# Fitting a minibinder to an exposed strand edge

An exposed β-strand offers backbone hydrogen bonds, but water already satisfies them. A binder must pair with that edge while matching the surrounding mix of charged and nonpolar groups. Here the strand belongs to an integron-associated effector binding protein domain-containing protein from Thermodesulfobacteriota.

Target sequence: MARKKLEESEYEAYFDSLSKGMKEQVAEIEVMAVGIMDKEQTGWIPCYGISYDPPEKTISIMCEYIDHNIKKPREVWVKESDSGIAAIEITGAEGYIHLLKFKEPVAI

Starting 69-residue minibinder: SEEARRRLARVRAQLREARRRGGTLHVRIETDDASFRFTAPPGVDRPWPHVARVLRRFRVLRLEIWIEN

The predicted pose of the binder on its target:
Amino acid sequence: MARKKLEESEYEAYFDSLSKGMKEQVAEIEVMAVGIMDKEQTGWIPCYGISYDPPEKTISIMCEYIDHNIKKPREVWVKESDSGIAAIEITGAEGYIHLLKFKEPVAI
Amino acid sequence: SEEARRRLARVRAQLREARRRGGTLHVRIETDDASFRFTAPPGVDRPWPHVARVLRRFRVLRLEIWIEN
Repeated sequence: MARKKLEESEYEAYFDSLSKGMKEQVAEIEVMAVGIMDKEQTGWIPCYGISYDPPEKTISIMCEYIDHNIKKPREVWVKESDSGIAAIEITGAEGYIHLLKFKEPVAI
Repeated sequence: SEEARRRLARVRAQLREARRRGGTLHVRIETDDASFRFTAPPGVDRPWPHVARVLRRFRVLRLEIWIEN
């Protein structure tokens, strides 16, 4: 599994393309807080899309009954497998690590 | 923390009121790193464990709660 760093100028188009492949996708979001040993996770939930709004510099992850928005992300890494994108790792402005994991890799 | 417990109690009180009224509870949590929007129509309980975790784990800047309908 290869990791690839996205540049900010790529976020919007990349996430739009990824969202098109997320038909009926189930995902889990984990957050590792700065200075906290425990991680937070949602469990596997239906996930409808991911987007980036350049004016607001906000990544939005849209899941069933839960919207998870990350402001002014510092870095975005995608984890690629042979069958698609397996996970997205996002470093928030305060250093929290937000990990979006797909139950099945998403084809682009 | 004590603040997290108070905030969670506030959410639970509004959830009881939403259920009494047959309404949809909305919870918006703003933190220093992220923001979260949770929606719970009648009979939907999925968001509540996550709401509790966010209120406990993040530095919360603002909590908005409202009932639709």

All structures and outcomes here are computed predictions, and real binding may differ.

The binder's second strand pairs with target Tyr65, Asp67 and Asn69, flanked by its loops and second helix. Each design is compared with the parent sequence, the best so far, and its replacements are kept only if predicted affinity increases.

## Thr31Gln, Asp32His and Ser35Lys

Q: In a binder loop, Thr31 hydrogen-bonds through its backbone to target Lys71, and Asp32 touches target Glu94. Strand residue Ser35 bonds to target Asn69. What do Thr31Gln, Asp32His and Ser35Lys do?

A: Predicted affinity decreases sharply. Gln31 bonds to target Glu40 and His32 to target Glu94 and Tyr96, apparently without making up for lost bonds to target Lys71 and Asn69.

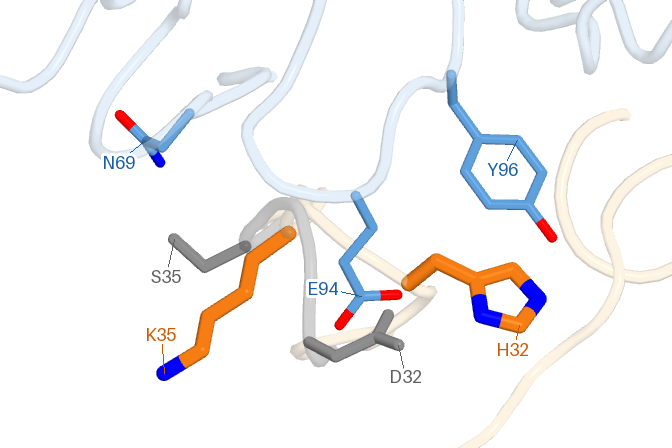
Ser35Lys and Asp32His (old side chains gray, new orange) with target Asn69, Glu94 and Tyr96 (blue). Here and below, any dashes link polar atoms that lie close in one sampled model; the text counts only contacts that most of the models share.

## Ser35Tyr, Phe38Val and Arg53Glu

Q: Binder Ser35 bonds to target Asn69, strand residue Phe38 rests on target Ile66, and helix residue Arg53 contacts target Glu40 and Gln41. How do Ser35Tyr, Phe38Val and Arg53Glu fare?

A: They are predicted to weaken binding. Tyr35 lies against target Asn69 and Lys71, but Val38 only grazes target Ile66, and Glu53 meets acidic target Glu40. Poorer packing and repulsion may both contribute.

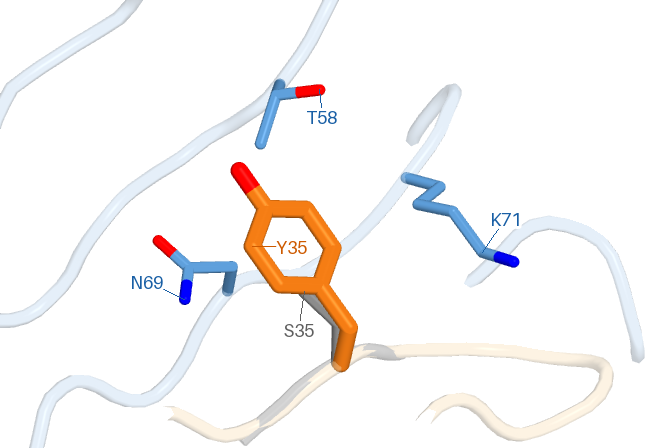
Ser35Tyr with target Thr58, Asn69 and Lys71.

## Val44Gly

Q: Val44, in a binder loop, leans on target Tyr65. What follows from Val44Gly?

A: Predicted affinity decreases. Glycine makes no lasting target contact, so lost nonpolar packing is a likely cause, perhaps along with a looser loop.

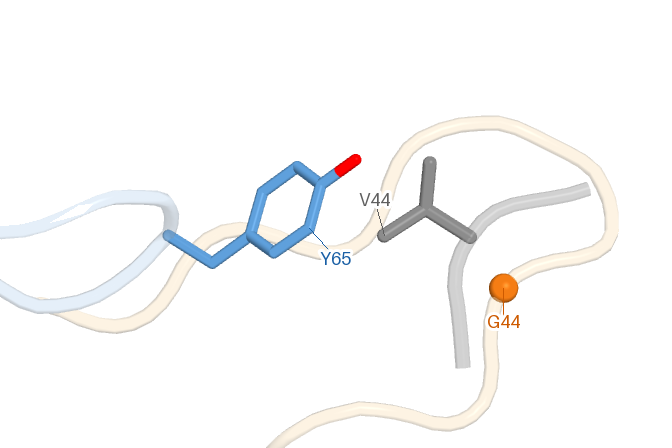
Val44Gly with target Tyr65.

## Glu30Gln and Ser35Gln

Q: Glu30, on the binder's first strand, forms a salt bridge with target Lys71, while Ser35 bonds to target Asn69. What about Glu30Gln with Ser35Gln?

A: The pair is predicted to weaken binding. The salt bridge disappears, and Gln35 retains only backbone pairing with target Asn69. Either loss could be responsible.

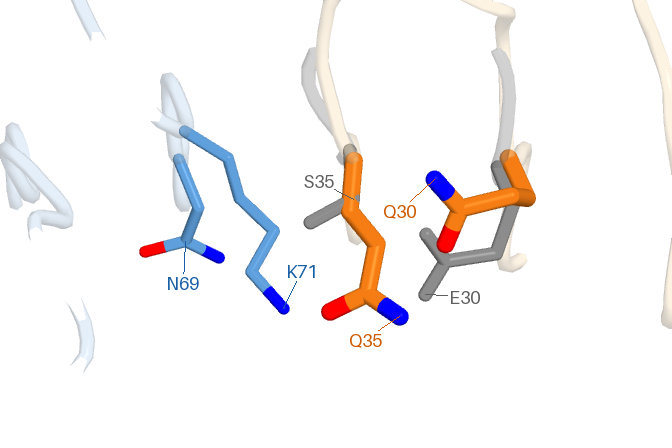
Ser35Gln and Glu30Gln with target Asn69 and Lys71.

## Glu30Lys, Arg53Lys and Phe58Tyr

Q: Binder Glu30 pairs with target Lys71, Arg53 bonds to the backbone of target Gln41, and loop residue Phe58 touches target Val31 and Tyr96. What happens with Glu30Lys, Arg53Lys and Phe58Tyr?

A: Predicted affinity decreases greatly. Tyr58 preserves the packing, but Lys53 loses the hydrogen bond and Lys30 the salt bridge. Repulsion from target Lys71 may add to the cost.

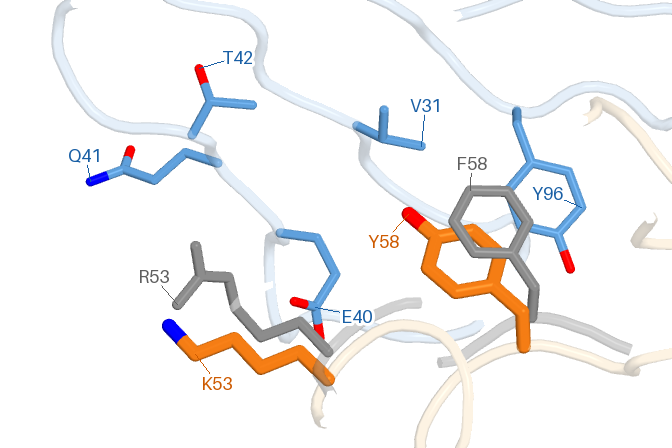
Phe58Tyr and Arg53Lys with target Val31, Glu40, Gln41, Thr42 and Tyr96.

## Arg53Gln

Q: Binder Arg53 lies against target Glu40 and bonds to the backbone of target Gln41. What does the shorter, neutral replacement Arg53Gln do?

A: Predicted affinity increases, and Gln53 enters the parent sequence. It nestles against target Glu30, Val31 and Thr42, bonding to the target backbone at Val31 and Glu40. An amide both donates and accepts hydrogen bonds, which probably suits this exposed backbone.

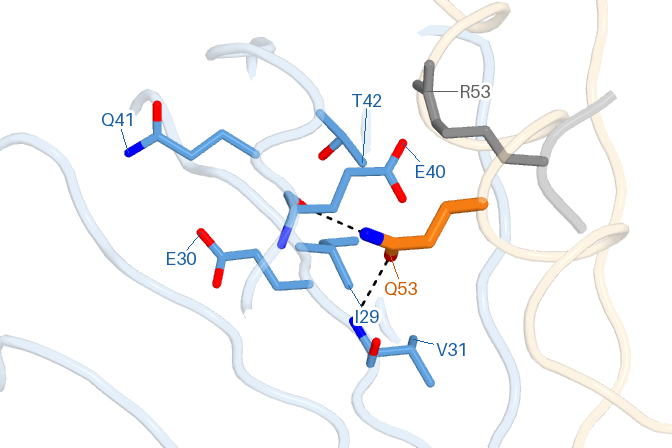
Arg53Gln with target Glu30, Val31, Glu40, Gln41 and Thr42.

## Ala34Thr and Ser35His

Q: On the binder's pairing strand, Ala34 brushes target Asn69, Ile70, Lys71 and His98, while Ser35 pairs with target Asn69. How do Ala34Thr and Ser35His fare?

A: They are predicted to weaken binding markedly. Thr34 touches target His68 and His98 and His35 keeps the pairing, but binder Gln53 loses its bond to target Glu40. Added bulk may shift the binder.

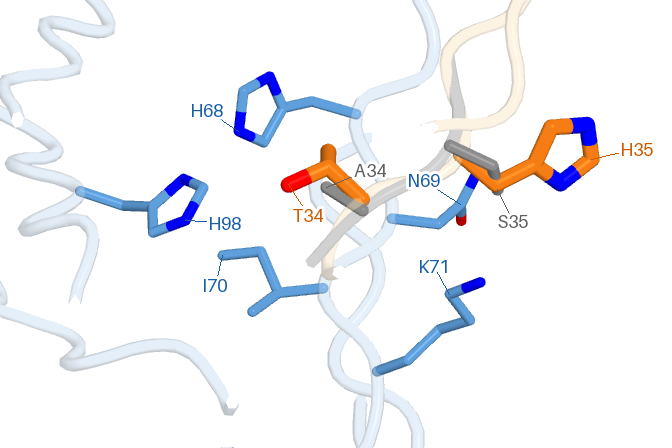
Ser35His and Ala34Thr with target His68, Asn69 and His98.

## His50Phe

Q: Binder helix residue His50 now contacts target Ile29 and Ile66 and hydrogen-bonds to target His68. What does His50Phe change?

A: Predicted affinity decreases. Phe50 lies instead against target Glu40, Gln41 and Thr42. It lacks histidine's ring nitrogens, so a useful polar anchor is probably lost.

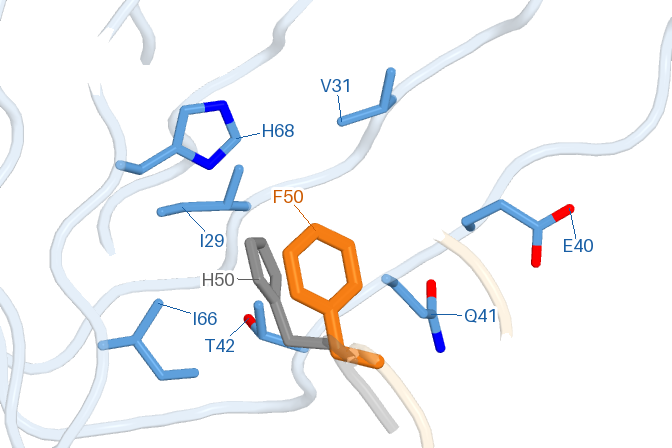
His50Phe with target Ile29, Glu40, Thr42, Ile66 and His68.

## Asp33Arg and Phe38Trp

Q: Binder loop residue Asp33 bonds to target His98 and the target backbone at Ala93 and Glu94, while Phe38 touches target Ile66. What follows from Asp33Arg and Phe38Trp?

A: A large decrease in predicted affinity follows. Trp38 adds contact with target Tyr65, and Arg33 forms a salt bridge with target Glu94 but loses target His98. This site may prefer a hydrogen-bond acceptor, although neither replacement is tested alone.

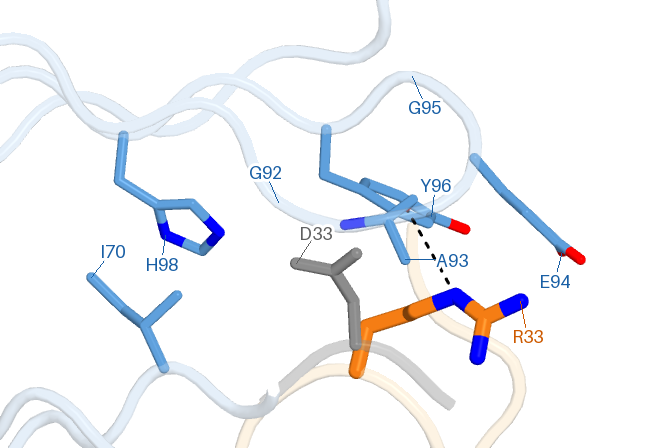
Asp33Arg with target Ala93, Glu94, Tyr96 and His98.

## Asp32His and His50Trp

Q: Binder Asp32 sits beside the like-charged target Glu94, and His50 bonds to target His68. What do Asp32His and His50Trp do?

A: Predicted affinity decreases steeply. His32 still touches target Glu94, while Trp50 spreads across target Val31, Glu40, Gln41, Thr42 and Ile66. As with phenylalanine, the missing bond to target His68 may matter.

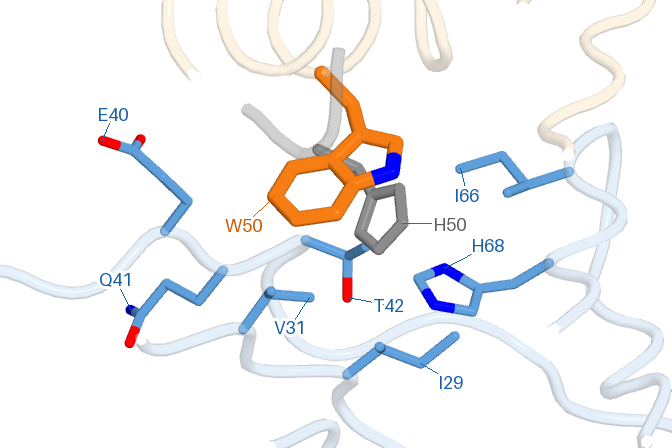
His50Trp with target Val31, Glu40, Thr42, Ile66 and His68.

## Ala34Gln

Q: Binder Ala34 makes only glancing contact around target Ile70 and His98. What happens with Ala34Gln alone?

A: It is predicted to weaken binding greatly. Gln34 bonds to target His68 and presses on target His98, which loses its bond to binder Asp33. The longer side chain seems to crowd its neighbor's interaction.

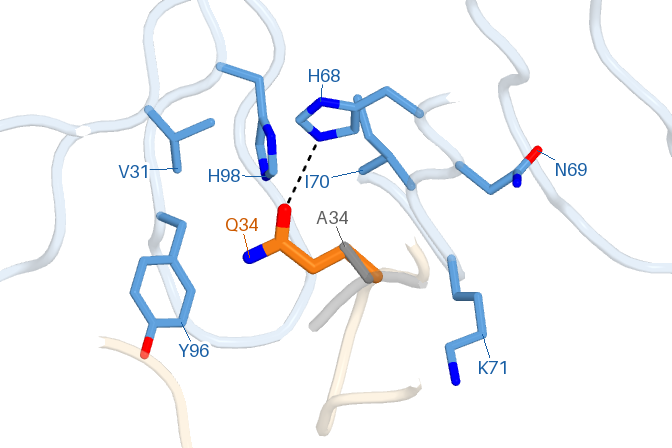
Ala34Gln with target His68, Ile70 and His98.

## Asp33Glu, Ala34Pro and Phe36Ile

Q: Binder Asp33 bonds to target His98, Ala34 skims it, and strand residue Phe36 rests on target His68. How do Asp33Glu, Ala34Pro and Phe36Ile fare?

A: Predicted affinity decreases. Glu33 and Ile36 keep those partners, but binder positions 31 and 33 lose their backbone bonds to target Lys71. Proline, which restricts the backbone, is a plausible cause.

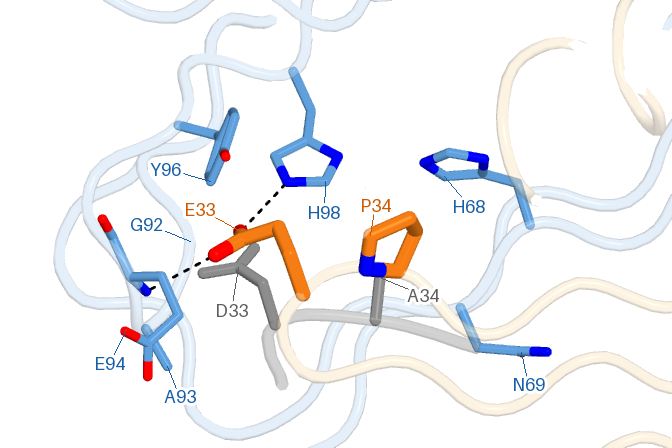
Asp33Glu and Ala34Pro with target His68, Glu94 and His98.

## Asp32Gly and Asp33Glu

Q: Binder Asp32 touches target Glu94, while Asp33 bonds to that target loop's backbone. What about Asp32Gly with Asp33Glu?

A: They are predicted to strengthen binding, and both join the parent sequence. Glu33 keeps the bonds to target Lys71 and His98 and reaches the target backbone at Glu94 and Gly95. Gly32 hardly meets the target. Longer reach, added flexibility or removing Asp32's charge could each help.

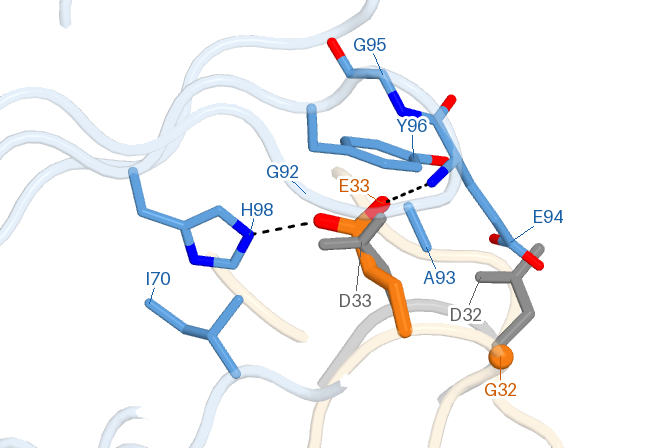
Asp33Glu and Asp32Gly with target Glu94, Gly95 and His98.

## Phe36Thr and Pro41Trp

Q: Binder Phe36 lies against target His68, and loop residue Pro41 against target Tyr65. What do Phe36Thr and Pro41Trp change?

A: Predicted affinity decreases. Thr36 hydrogen-bonds to target His68 and Trp41 still touches target Tyr65, but binder Arg46 loses its salt bridge with target Glu64. Reduced nonpolar packing or a displaced loop may explain the decrease.

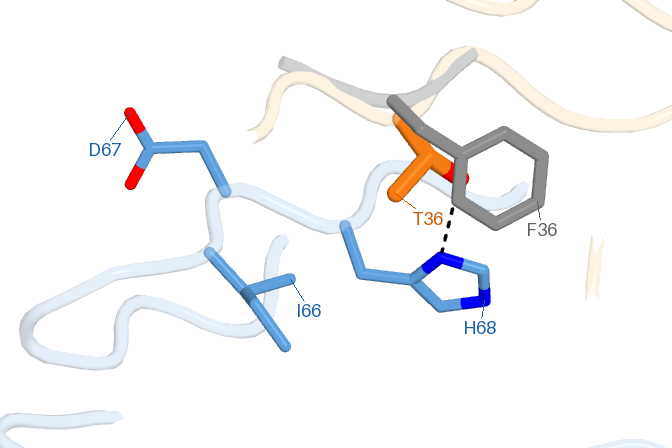
Phe36Thr with target Ile66, Asp67 and His68.

## Arg37Gly

Q: Binder strand residue Arg37 pairs backbone to backbone with target Asp67. What does Arg37Gly do?

A: Predicted affinity is essentially unchanged, and the parent sequence keeps arginine. Glycine makes the same pairing, suggesting that the side chain contributes little.

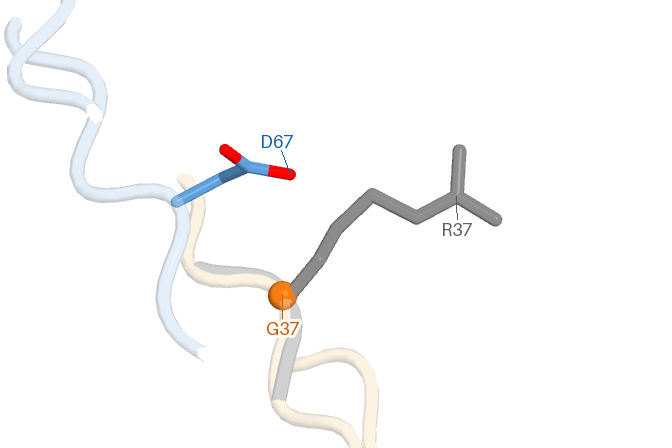
Arg37Gly with target Asp67.

## Phe36Ile, Ala40Ile and Arg57Val

Q: On the binder's strand, Phe36 touches target His68 and Ala40 has no stable target partner. Helix residue Arg57 forms salt bridges with target Asp38 and Glu40. How do Phe36Ile, Ala40Ile and Arg57Val fare?

A: Predicted affinity increases, and all three are kept. Ile36 still touches target His68, and Ile40 remains unengaged. Val57 settles against target Val31, Met32, Ala33 and Tyr96, while binder Arg56 picks up target Asp38. Nonpolar burial plausibly helps, though no replacement is isolated.

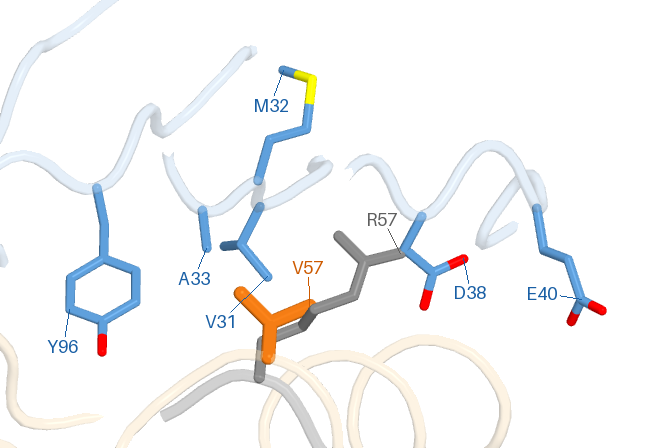
Arg57Val with target Val31, Met32, Ala33, Asp38, Glu40 and Tyr96.

## The resulting binder

The best design carries Asp32Gly, Asp33Glu, Phe36Ile, Ala40Ile, Arg53Gln and Arg57Val. Its interface is confidently modelled, and its predicted affinity is far above the starting design's.

Final sequence: SEEARRRLARVRAQLREARRRGGTLHVRIETGEASIRFTIPPGVDRPWPHVAQVLRVFRVLRLEIWIEN

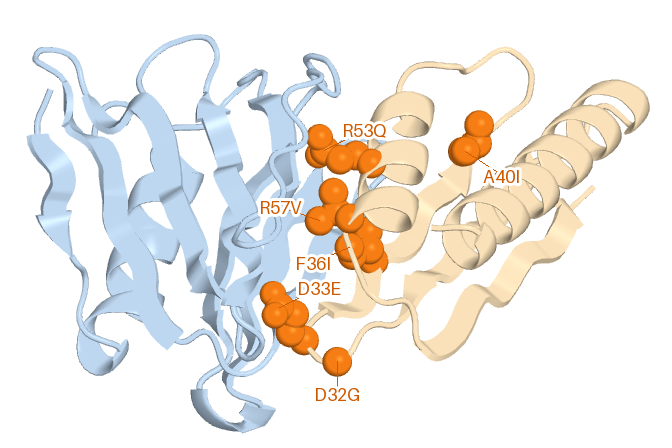
The whole complex, with the target pale blue, the binder pale orange and the replaced side chains as orange spheres.

## What this target wants

The predictions favor backbone pairing from binder positions 33, 35, 37 and 39 to target Lys71, Asn69, Asp67 and Tyr65. Along that edge they favor a carboxylate at 33, a small alanine at 34, and nonpolar side chains at 36, 38 and 44, while 37 tolerates glycine. Binder Glu30 and Ser35 seem worth keeping, though neither is replaced alone.

On the binder's helix, the predictions favor His50 and Gln53, which combine packing with hydrogen bonds. Binder Val57 and Phe58 cover the patch at target Val31 and Tyr96, while binder Arg46 and Arg56 meet the target's acidic groups.

They argue against bulk at binder position 34 and phenylalanine or tryptophan at 50 and, less certainly, against proline at 34 or positive charge at 30 or 33.